Researcher: The site on this cyanobacterial anti-sigma factor antagonist combines a β-strand with helices carrying both greasy and acidic side chains. How does a nanobody satisfy backbone hydrogen bonds, hydrophobic surface and charge at once?

The target sequence is: MNQNIKIIQLTGILDGTQADQLRNEVSQCLTTGARCVLIDFQDVTFMDSSGLAALITAVRLIHDQGKKLYLCSVNQQVKMLLELTSMDRIFRIFADQEEFLTQAKDEPSS

The starting nanobody is: QVQLQESGGGLVQAGGSLRLSCAASGTTFRINEMGWYRQAPGKERELVASIDSRGRTNYADSVKGRFTISRDNAKNTVYLQMNSLKPEDTAVYYCAVEIRRSGPITVLTVYWGQGTQVTVSS

Modelled complex:
Amino acid sequence: MNQNIKIIQLTGILDGTQADQLRNEVSQCLTTGARCVLIDFQDVTFMDSSGLAALITAVRLIHDQGKKLYLCSVNQQVKMLLELTSMDRIFRIFADQEEFLTQAKDEPSS
Amino acid sequence: QVQLQESGGGLVQAGGSLRLSCAASGTTFRINEMGWYRQAPGKERELVASIDSRGRTNYADSVKGRFTISRDNAKNTVYLQMNSLKPEDTAVYYCAVEIRRSGPITVLTVYWGQGTQVTVSS
Repeated sequence: MNQNIKIIQLTGILDGTQADQLRNEVSQCLTTGARCVLIDFQDVTFMDSSGLAALITAVRLIHDQGKKLYLCSVNQQVKMLLELTSMDRIFRIFADQEEFLTQAKDEPSS
Repeated sequence: QVQLQESGGGLVQAGGSLRLSCAASGTTFRINEMGWYRQAPGKERELVASIDSRGRTNYADSVKGRFTISRDNAKNTVYLQMNSLKPEDTAVYYCAVEIRRSGPITVLTVYWGQGTQVTVSS
């Protein structure tokens, strides 16, 4: 049975207007049996506090199902927002998709 | 659901060659990236080679010049030609296939093969 990993590629500005889209996509990933979810910030240029709130909601949805959510490829602005709000301790952040794919499969399912 | 069929592994003497294949089948899908990873006993998994939909390739330094990745988009199949094999190439080789779904948000799904053993004897 193939295990799968879902990678959600966000683009542009992550703000409150994208909150419903992100929540719906995370929920859909969960219903299709994803083991874990990676949110790829490679093409995200800016995130505000409303975007962060949406991301936190997504983490809650994933963790409520006993699954893991990870981030990768955050730019300096996004990193600074996470650090300023102390949310960098909540997220495990990879440099890029390759680092995630070589390392995250070793994460214990417990 | 996407199914991956890996083949081509086995036992080979050092200096020999093997060709791995991985065919993706299932419902209609668009493949974004395909690749091969390997994991030797007691070691971390590593990327061996990858190829994107435009044919751009990436190789681990340890295999450059010896291994060649290619893909046949019509068959949804990725190949790894392994030449000048060394005992340190011994590992389980895993196919990875990345399926793209476009929409308001782009989602990629990464499927893994079950792995095929490659053993290189000295």

Modeller: All the structures and binding outcomes here are computational predictions, not measured results. Numbering is sequential along each chain, without an antibody scheme. The binder's CDR3 lies along the target's strand, with Thr106, Leu108 and Val110 making backbone hydrogen bonds to target Gln9, Ile7 and Ile5, respectively. Binder Arg101 forms a salt bridge with target Glu25, while framework residues Tyr37, Leu47 and Trp112 rest against the helix bearing target Glu98, Leu101 and Thr102.

Researcher: Take the binder substitution p.Glu98Asn, in CDR3. The glutamate only grazes target Ile7 and Gln97. What happens?

Modeller: It is favored by the calculation and becomes the current lead. Asn98 has no lasting target contact, though binder Val107 gains one with target Lys6. The benefit may come from removing a negative charge near the target's acidic Asp96 and Glu98.

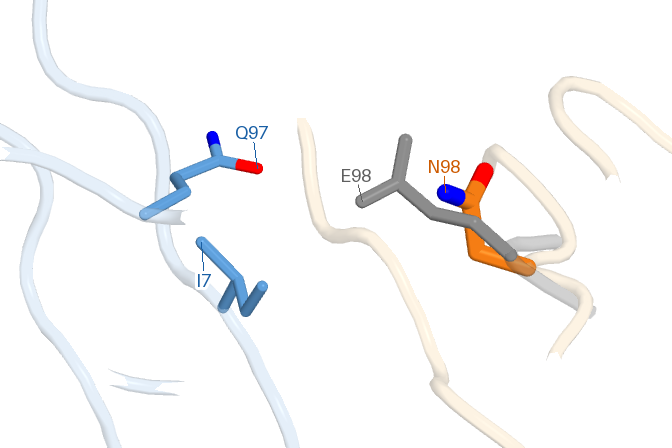
The p.Glu98Asn substitution near target Ile7 and Gln97, with the old side chain gray, the new one orange and target residues blue. These views use one predicted model apiece and draw its polar contacts as dashes; the description keeps to bonds found in a majority of the models.

Researcher: What about p.Arg101Gln/p.Thr106Ser/p.Val110Ser? Arg101 pairs with target Glu25, Thr106 lies against target Gln9, and Val110 touches target Ile7 and Leu101.

Modeller: The calculation strongly disfavors it, finding no reliable binding arrangement. Losing the positive charge or the hydrophobic valine could be responsible, but the three substitutions cannot be separated here.

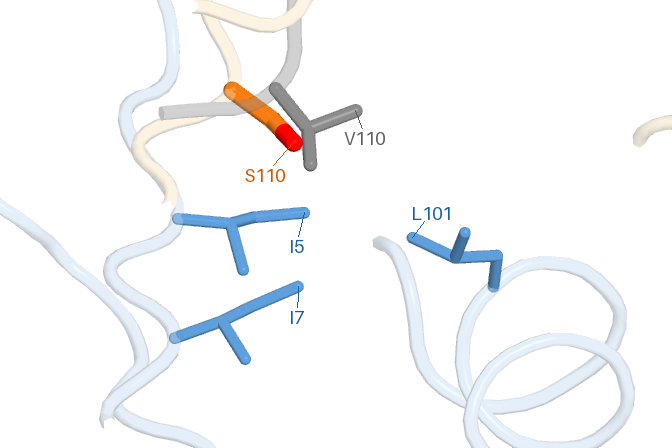
The p.Val110Ser substitution with target Ile5, Ile7 and Leu101.

Researcher: And p.Leu108Val? The leucine's side chain rests on target Ile7 and Gln9.

Modeller: That is predicted to weaken binding. Val108 keeps the backbone hydrogen bond but loses both packing contacts, probably because it is too short. New contacts between binder Tyr37 and target Glu98 do not make up for it.

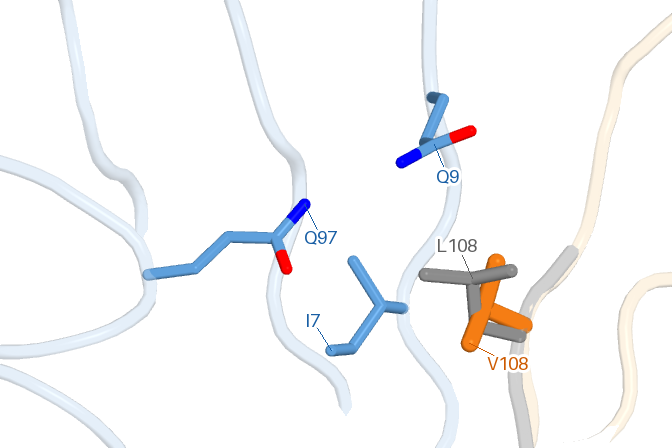
The p.Leu108Val substitution with target Ile7, Gln9 and Gln97.

Researcher: Consider p.Thr106Tyr, where the threonine meets target Gln9 through both backbone and side chain.

Modeller: It is heavily disfavored by the calculation, and the complex no longer takes a dependable shape. A large aromatic ring may be hard to accommodate where the strands pair.

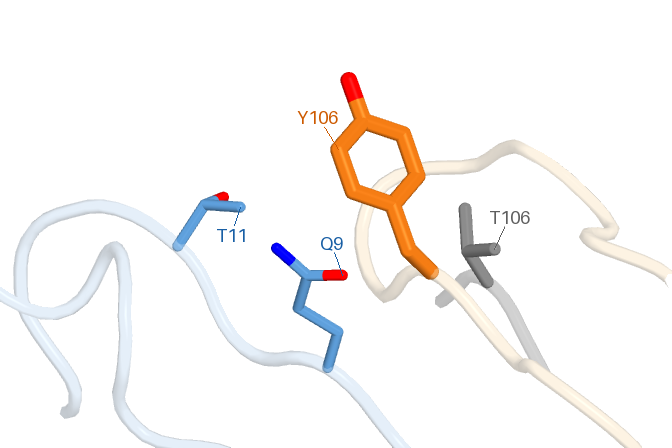
The p.Thr106Tyr substitution with target Gln9 and Thr11.

Researcher: How does p.Asn58Lys/p.Val107Leu fare? Asn58, in CDR2, brushes target Glu98, and Val107 sits against target Lys6 and Glu25.

Modeller: The pair is predicted to weaken binding greatly, with no convincing placement of the binder. Leucine might crowd the valine's space, although this candidate alone cannot assign blame.

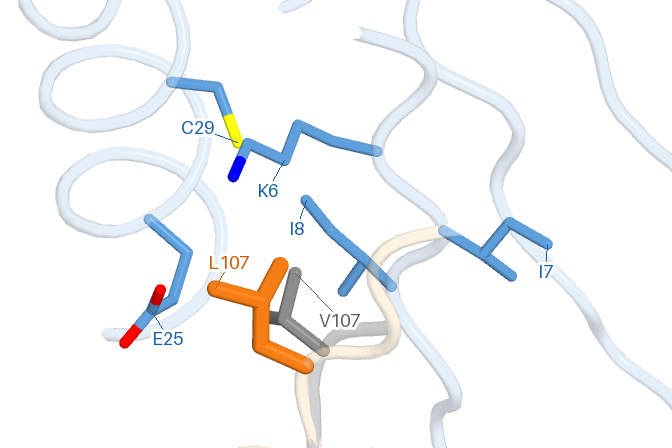
The p.Val107Leu substitution among target Lys6, Ile7, Ile8, Glu25 and Cys29.

Researcher: Then p.Val107Leu/p.Thr109Ile? Besides the same valine, it replaces a threonine that touches target Asn4 and Lys6 and hydrogen bonds to the latter.

Modeller: The calculation strongly disfavors this too, and the binder's position is again uncertain. Leu107 is common to both candidates, which makes it suspect without isolating it. Isoleucine also lacks threonine's hydrogen-bonding hydroxyl.

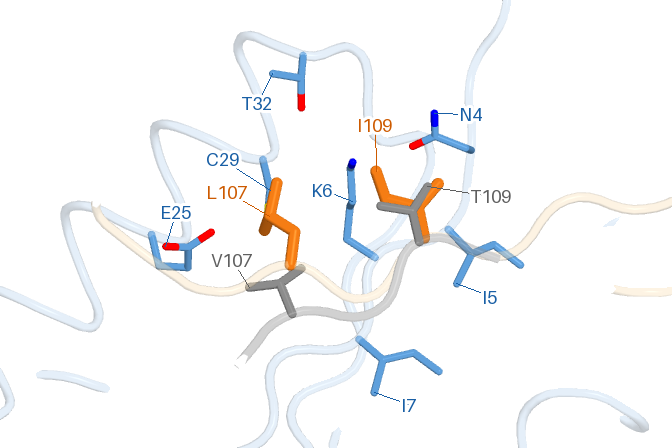
The p.Val107Leu/p.Thr109Ile candidate laid onto the earlier design's pose, near target Asn4, Lys6, Glu25 and Cys29.

Researcher: What of p.Glu33Ser/p.Asn58Lys? Glu33, in CDR1, has no persistent target contact, and Asn58 just reaches target Glu98.

Modeller: This is predicted to strengthen binding, and both substitutions enter the current lead. Lys58 forms salt bridges with target Asp96 and Glu98, while Ser33 grazes target Gln97. Binder Ser50 and Asn98 gain hydrogen bonds to target Glu98 and Gln97, respectively. Adding a cation and removing an anion plausibly both suit this acidic patch, so the credit is shared. Lys58 is evidently acceptable here, which deepens the suspicion of Leu107.

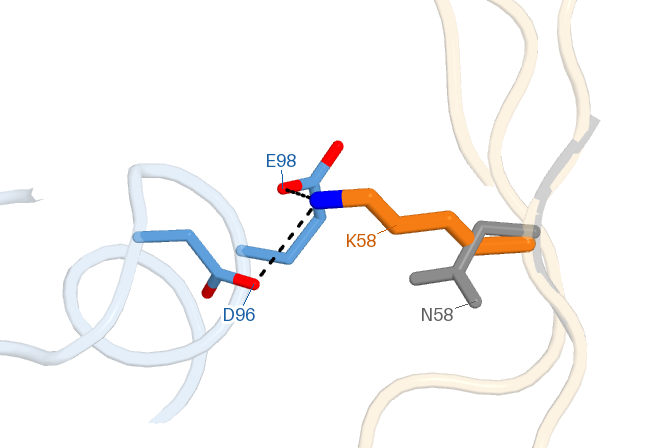
The p.Asn58Lys substitution with target Asp96 and Glu98, the old binder laid onto the new pose.

Researcher: Now p.Lys58Glu/p.Thr109Val/p.Tyr111Arg. Lys58 holds those salt bridges, Thr109 hydrogen bonds to target Lys6, and Tyr111 lies on target Asn2 and Gln3, hydrogen bonding to Gln3.

Modeller: Binding is predicted to weaken sharply, and no trustworthy complex emerges. Glu58 would face like charges and Val109 has no hydroxyl. Either is a plausible cause, and Arg111 may contribute.

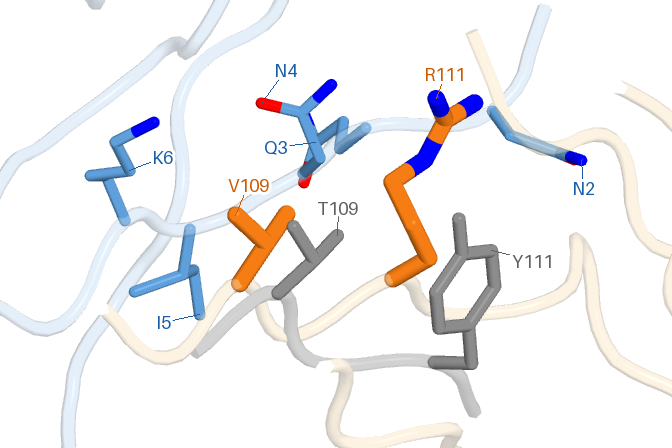
The p.Thr109Val/p.Tyr111Arg substitutions beside target Asn2 through Lys6.

Researcher: And p.Thr106Gln/p.Tyr111Arg, replacing the partners of target Gln9 and of target Asn2 and Gln3?

Modeller: It is disfavored by the calculation. Gln106 loses the backbone hydrogen bond and only skims target Ile7, Gln9 and Glu25. Arg111 finds no steady partner, and binder Ile105 lets go of target Leu10. The paired strand seems to loosen at both ends.

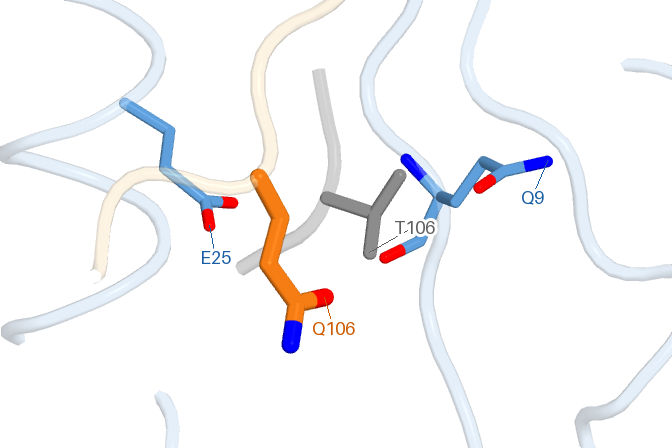
The p.Thr106Gln substitution with target Gln9 and Glu25.

Researcher: What does p.Asn98Lys/p.Ser102Asp do? Asn98 hydrogen bonds to target Gln97, whereas Ser102, also in CDR3, has no regular target contact.

Modeller: Predicted binding is essentially unchanged, so the current lead stays. Lys98 keeps the hydrogen bond and adds a salt bridge with target Glu98, while Asp102 makes no lasting contact. However, binder Ser50 loses its contacts with that glutamate and Lys58 stops packing against it, so gains and losses may cancel.

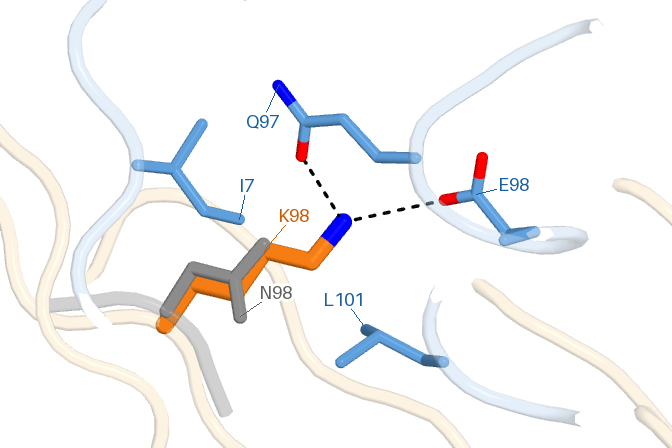
The p.Asn98Lys substitution with target Ile7, Gln97, Glu98 and Leu101.

Researcher: Consider p.Ser50Ile/p.Thr106Asn/p.Leu108Tyr. Ser50, in CDR2, hydrogen bonds to target Glu98, and the other two pair with the strand at target Gln9 and Ile7.

Modeller: The calculation disfavors it by a wide margin. Both backbone bonds survive, and Tyr108 even adds a hydrogen bond to target Gln9. But Asn106 no longer packs there, Ile50 touches target Glu98 without hydrogen bonding, and binder Lys58 loses its salt bridge to that residue. Covering a carboxylate while removing its polar partners could be costly, though no substitution is isolated.

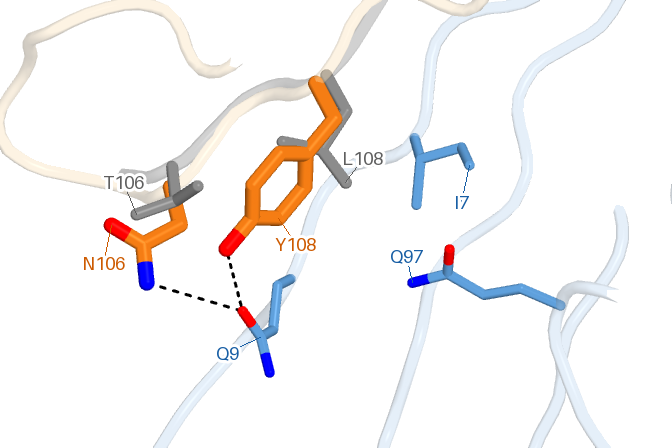
The p.Thr106Asn/p.Leu108Tyr substitutions with target Ile7, Gln9 and Gln97.

Researcher: How about p.Val110Phe/p.Tyr111Phe? Val110 nestles against target Ile5, Ile7 and Leu101, and Tyr111 contacts target Asn2 and Gln3.

Modeller: They are predicted to weaken binding substantially. Phe110 keeps its backbone bond but stops packing against target Ile5, and Phe111 only brushes target Gln3. Farther away, binder Ser50 loses target Glu98 and Lys58 loses target Asp96. An oversized residue at 110 may be shifting the binder.

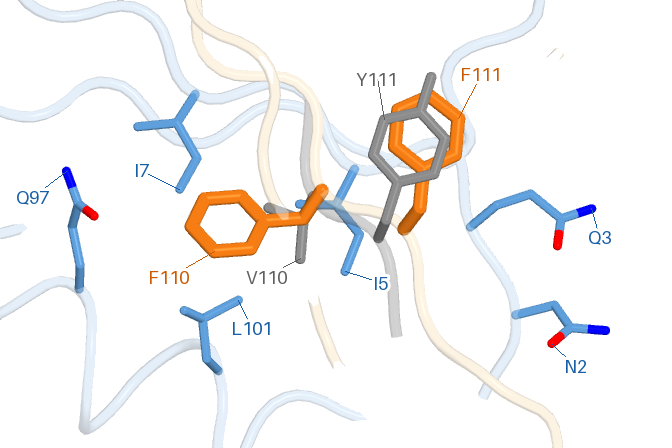
The p.Val110Phe/p.Tyr111Phe substitutions near target Asn2, Gln3, Ile5, Ile7 and Leu101.

Researcher: And p.Val110Ile alone, against those same three hydrophobic target residues?

Modeller: It is strongly disfavored by the calculation. Ile110 retains all the valine's contacts, and the only loss is binder Ser50's packing against target Glu98. The contacts do not explain so large an effect, although a tight size limit would fit the phenylalanine result too.

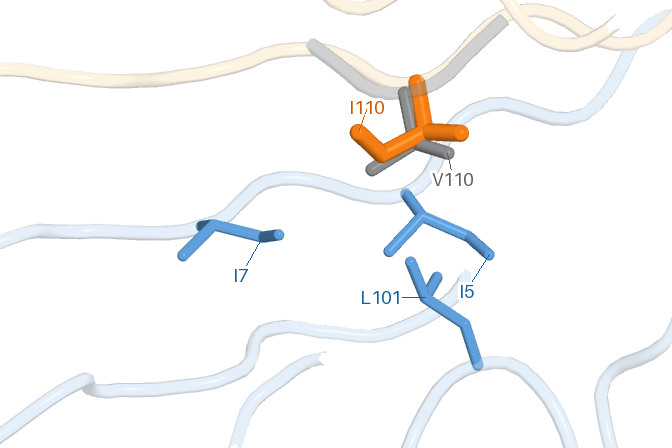
The p.Val110Ile substitution with target Ile5, Ile7 and Leu101.

Researcher: What about p.Ile105Leu/p.Thr106Pro? Ile105 touches target Leu10 and Gln21, next to Thr106 on target Gln9.

Modeller: The prediction is for weaker binding. Yet Leu105 additionally reaches target Ile8 and Glu25, Pro106 keeps the threonine's contacts, and the backbone of binder Pro104 gains a hydrogen bond to target Gln21. Proline might strain the loop, but the contacts offer no explanation.

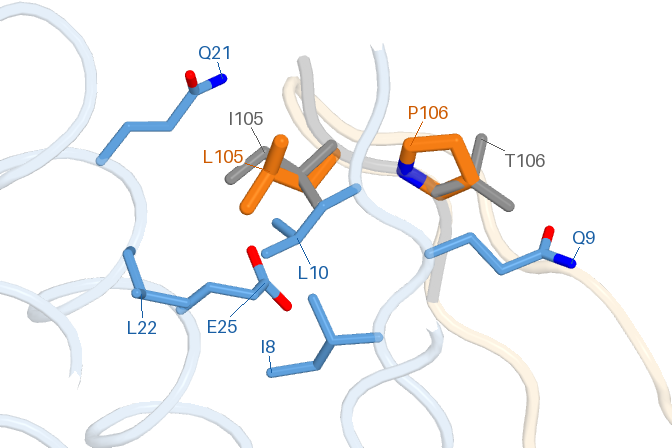
The p.Ile105Leu/p.Thr106Pro substitutions near target Ile8, Gln9, Leu10, Gln21 and Glu25.

Researcher: Take p.Tyr111Lys, replacing the ring that lies on target Asn2 and Gln3.

Modeller: The calculation is about neutral, and the current lead keeps tyrosine. Lys111 hardly touches target Gln3, binder Val107 loses target Lys6, and Ile105 gains target Glu25. The tyrosine's contacts appear to matter little, hinting that accompanying substitutions hurt the earlier candidates altered at 111.

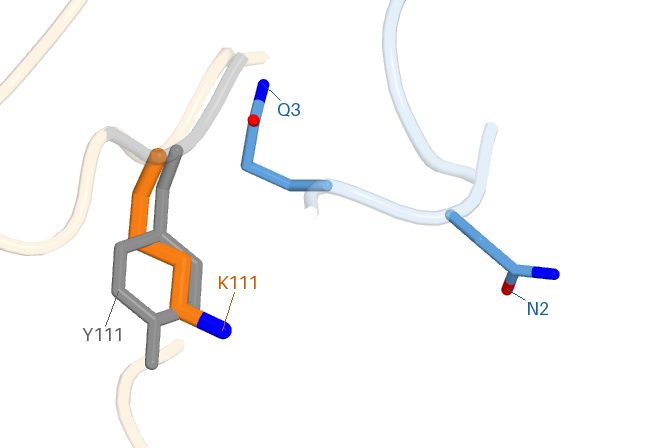
The p.Tyr111Lys substitution with target Asn2 and Gln3.

Researcher: And p.Asn32Asp/p.Asn98Lys/p.Ser102Asp? Asn32, in CDR1, grazes target Gln9, Asn98 hydrogen bonds to target Gln97, and Ser102 has no steady partner.

Modeller: This candidate is favored by the calculation and becomes the current lead. Lys98 hydrogen bonds to target Gln97, pairs with target Glu98 and now also rests on target Ile7. Binder Ser50 and Lys58 give up the same contacts as with p.Asn98Lys/p.Ser102Asp. Since that pair was neutral, Asp32 makes the difference in this background. Neither aspartate holds a target contact, so the effect is presumably indirect.

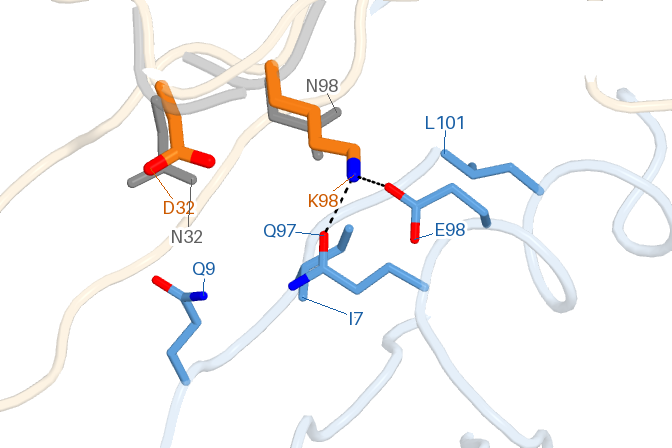
The p.Asn32Asp/p.Asn98Lys substitutions with target Ile7, Gln9, Gln97, Glu98 and Leu101.

Researcher: What does p.Thr106Ser do by itself, at the position packed against target Gln9?

Modeller: It leaves predicted binding about level and is not carried forward. Ser106 keeps the backbone bond but loses the packing, while binder Arg100 gains a hydrogen bond to target Gln9. A small hydroxyl-bearing residue seems sufficient, which points toward Gln101 or Ser110 as the trouble in the earlier triple substitution.

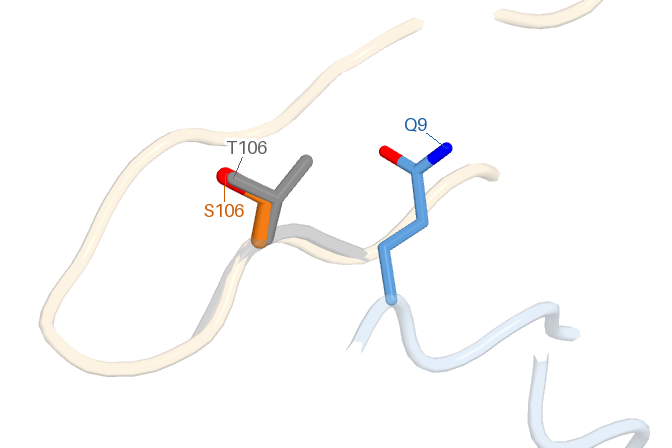
The p.Thr106Ser substitution with target Gln9.

Researcher: And p.Leu108Pro/p.Thr109Ile? Leu108 pairs with target Ile7 and touches target Gln9, while Thr109 contacts target Gln3 and Lys6.

Modeller: It is predicted to weaken binding severely, leaving no well-defined complex. Proline lacks the backbone NH used in strand pairing, and isoleucine cannot keep the side-chain hydrogen bond to target Lys6. Either could be responsible.

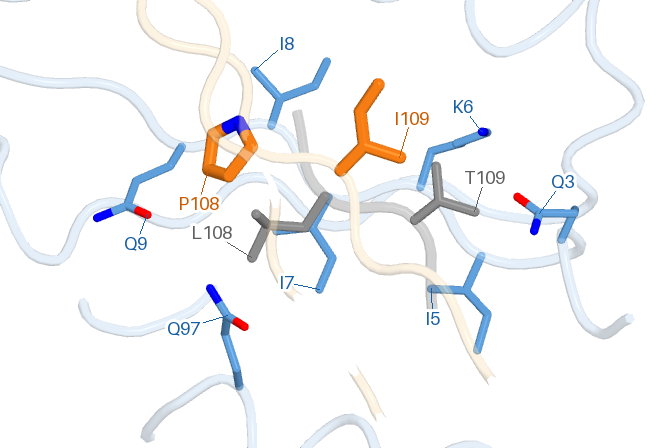
The p.Leu108Pro/p.Thr109Ile substitutions near target Gln3, Lys6, Ile7 and Gln9.

Researcher: Which design comes out best overall?

Modeller: The one carrying p.Asn32Asp/p.Glu33Ser/p.Asn58Lys/p.Glu98Lys/p.Ser102Asp relative to the start. It is predicted to bind far more strongly, with a confidently modelled interface.

Its sequence is: QVQLQESGGGLVQAGGSLRLSCAASGTTFRIDSMGWYRQAPGKERELVASIDSRGRTKYADSVKGRFTISRDNAKNTVYLQMNSLKPEDTAVYYCAVKIRRDGPITVLTVYWGQGTQVTVSS

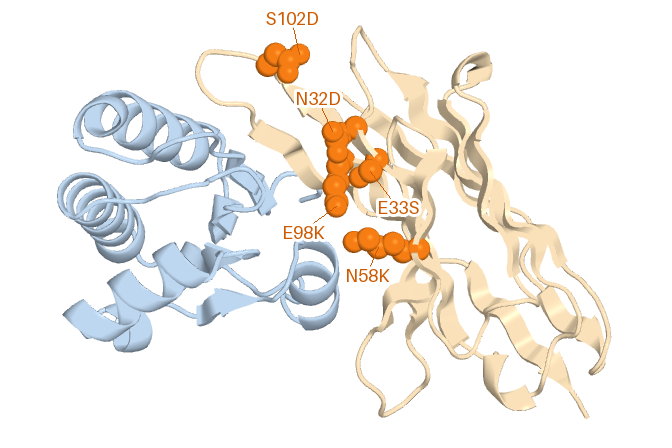
The whole final complex, with the target pale blue, the binder pale orange and side chains differing from the start as orange spheres.

Researcher: So what does this target want from a binder?

Modeller: The predictions favor a CDR3 strand paired with target Ile5, Ile7 and Gln9, carrying closely fitted side chains: small threonine or serine at 106, leucine at 108 and valine at 110. They also support keeping Ile105, Val107, Thr109 and the Arg101 salt bridge to target Glu25, though those were only changed in combinations. Binder Tyr37, Leu47 and Trp112 cover the target's helix, and position 111 tolerates lysine.

The predicted gains lie outside that strand, chiefly where binder glutamates are removed and lysines at 58 and 98 face the target's acidic Asp96 and Glu98, with apparently indirect help from binder Asp32. The calculations argue against acids facing that patch, extra bulk at 106 or 110, a shorter side chain at 108 and, less certainly, leucine at 107 or proline in the paired strand.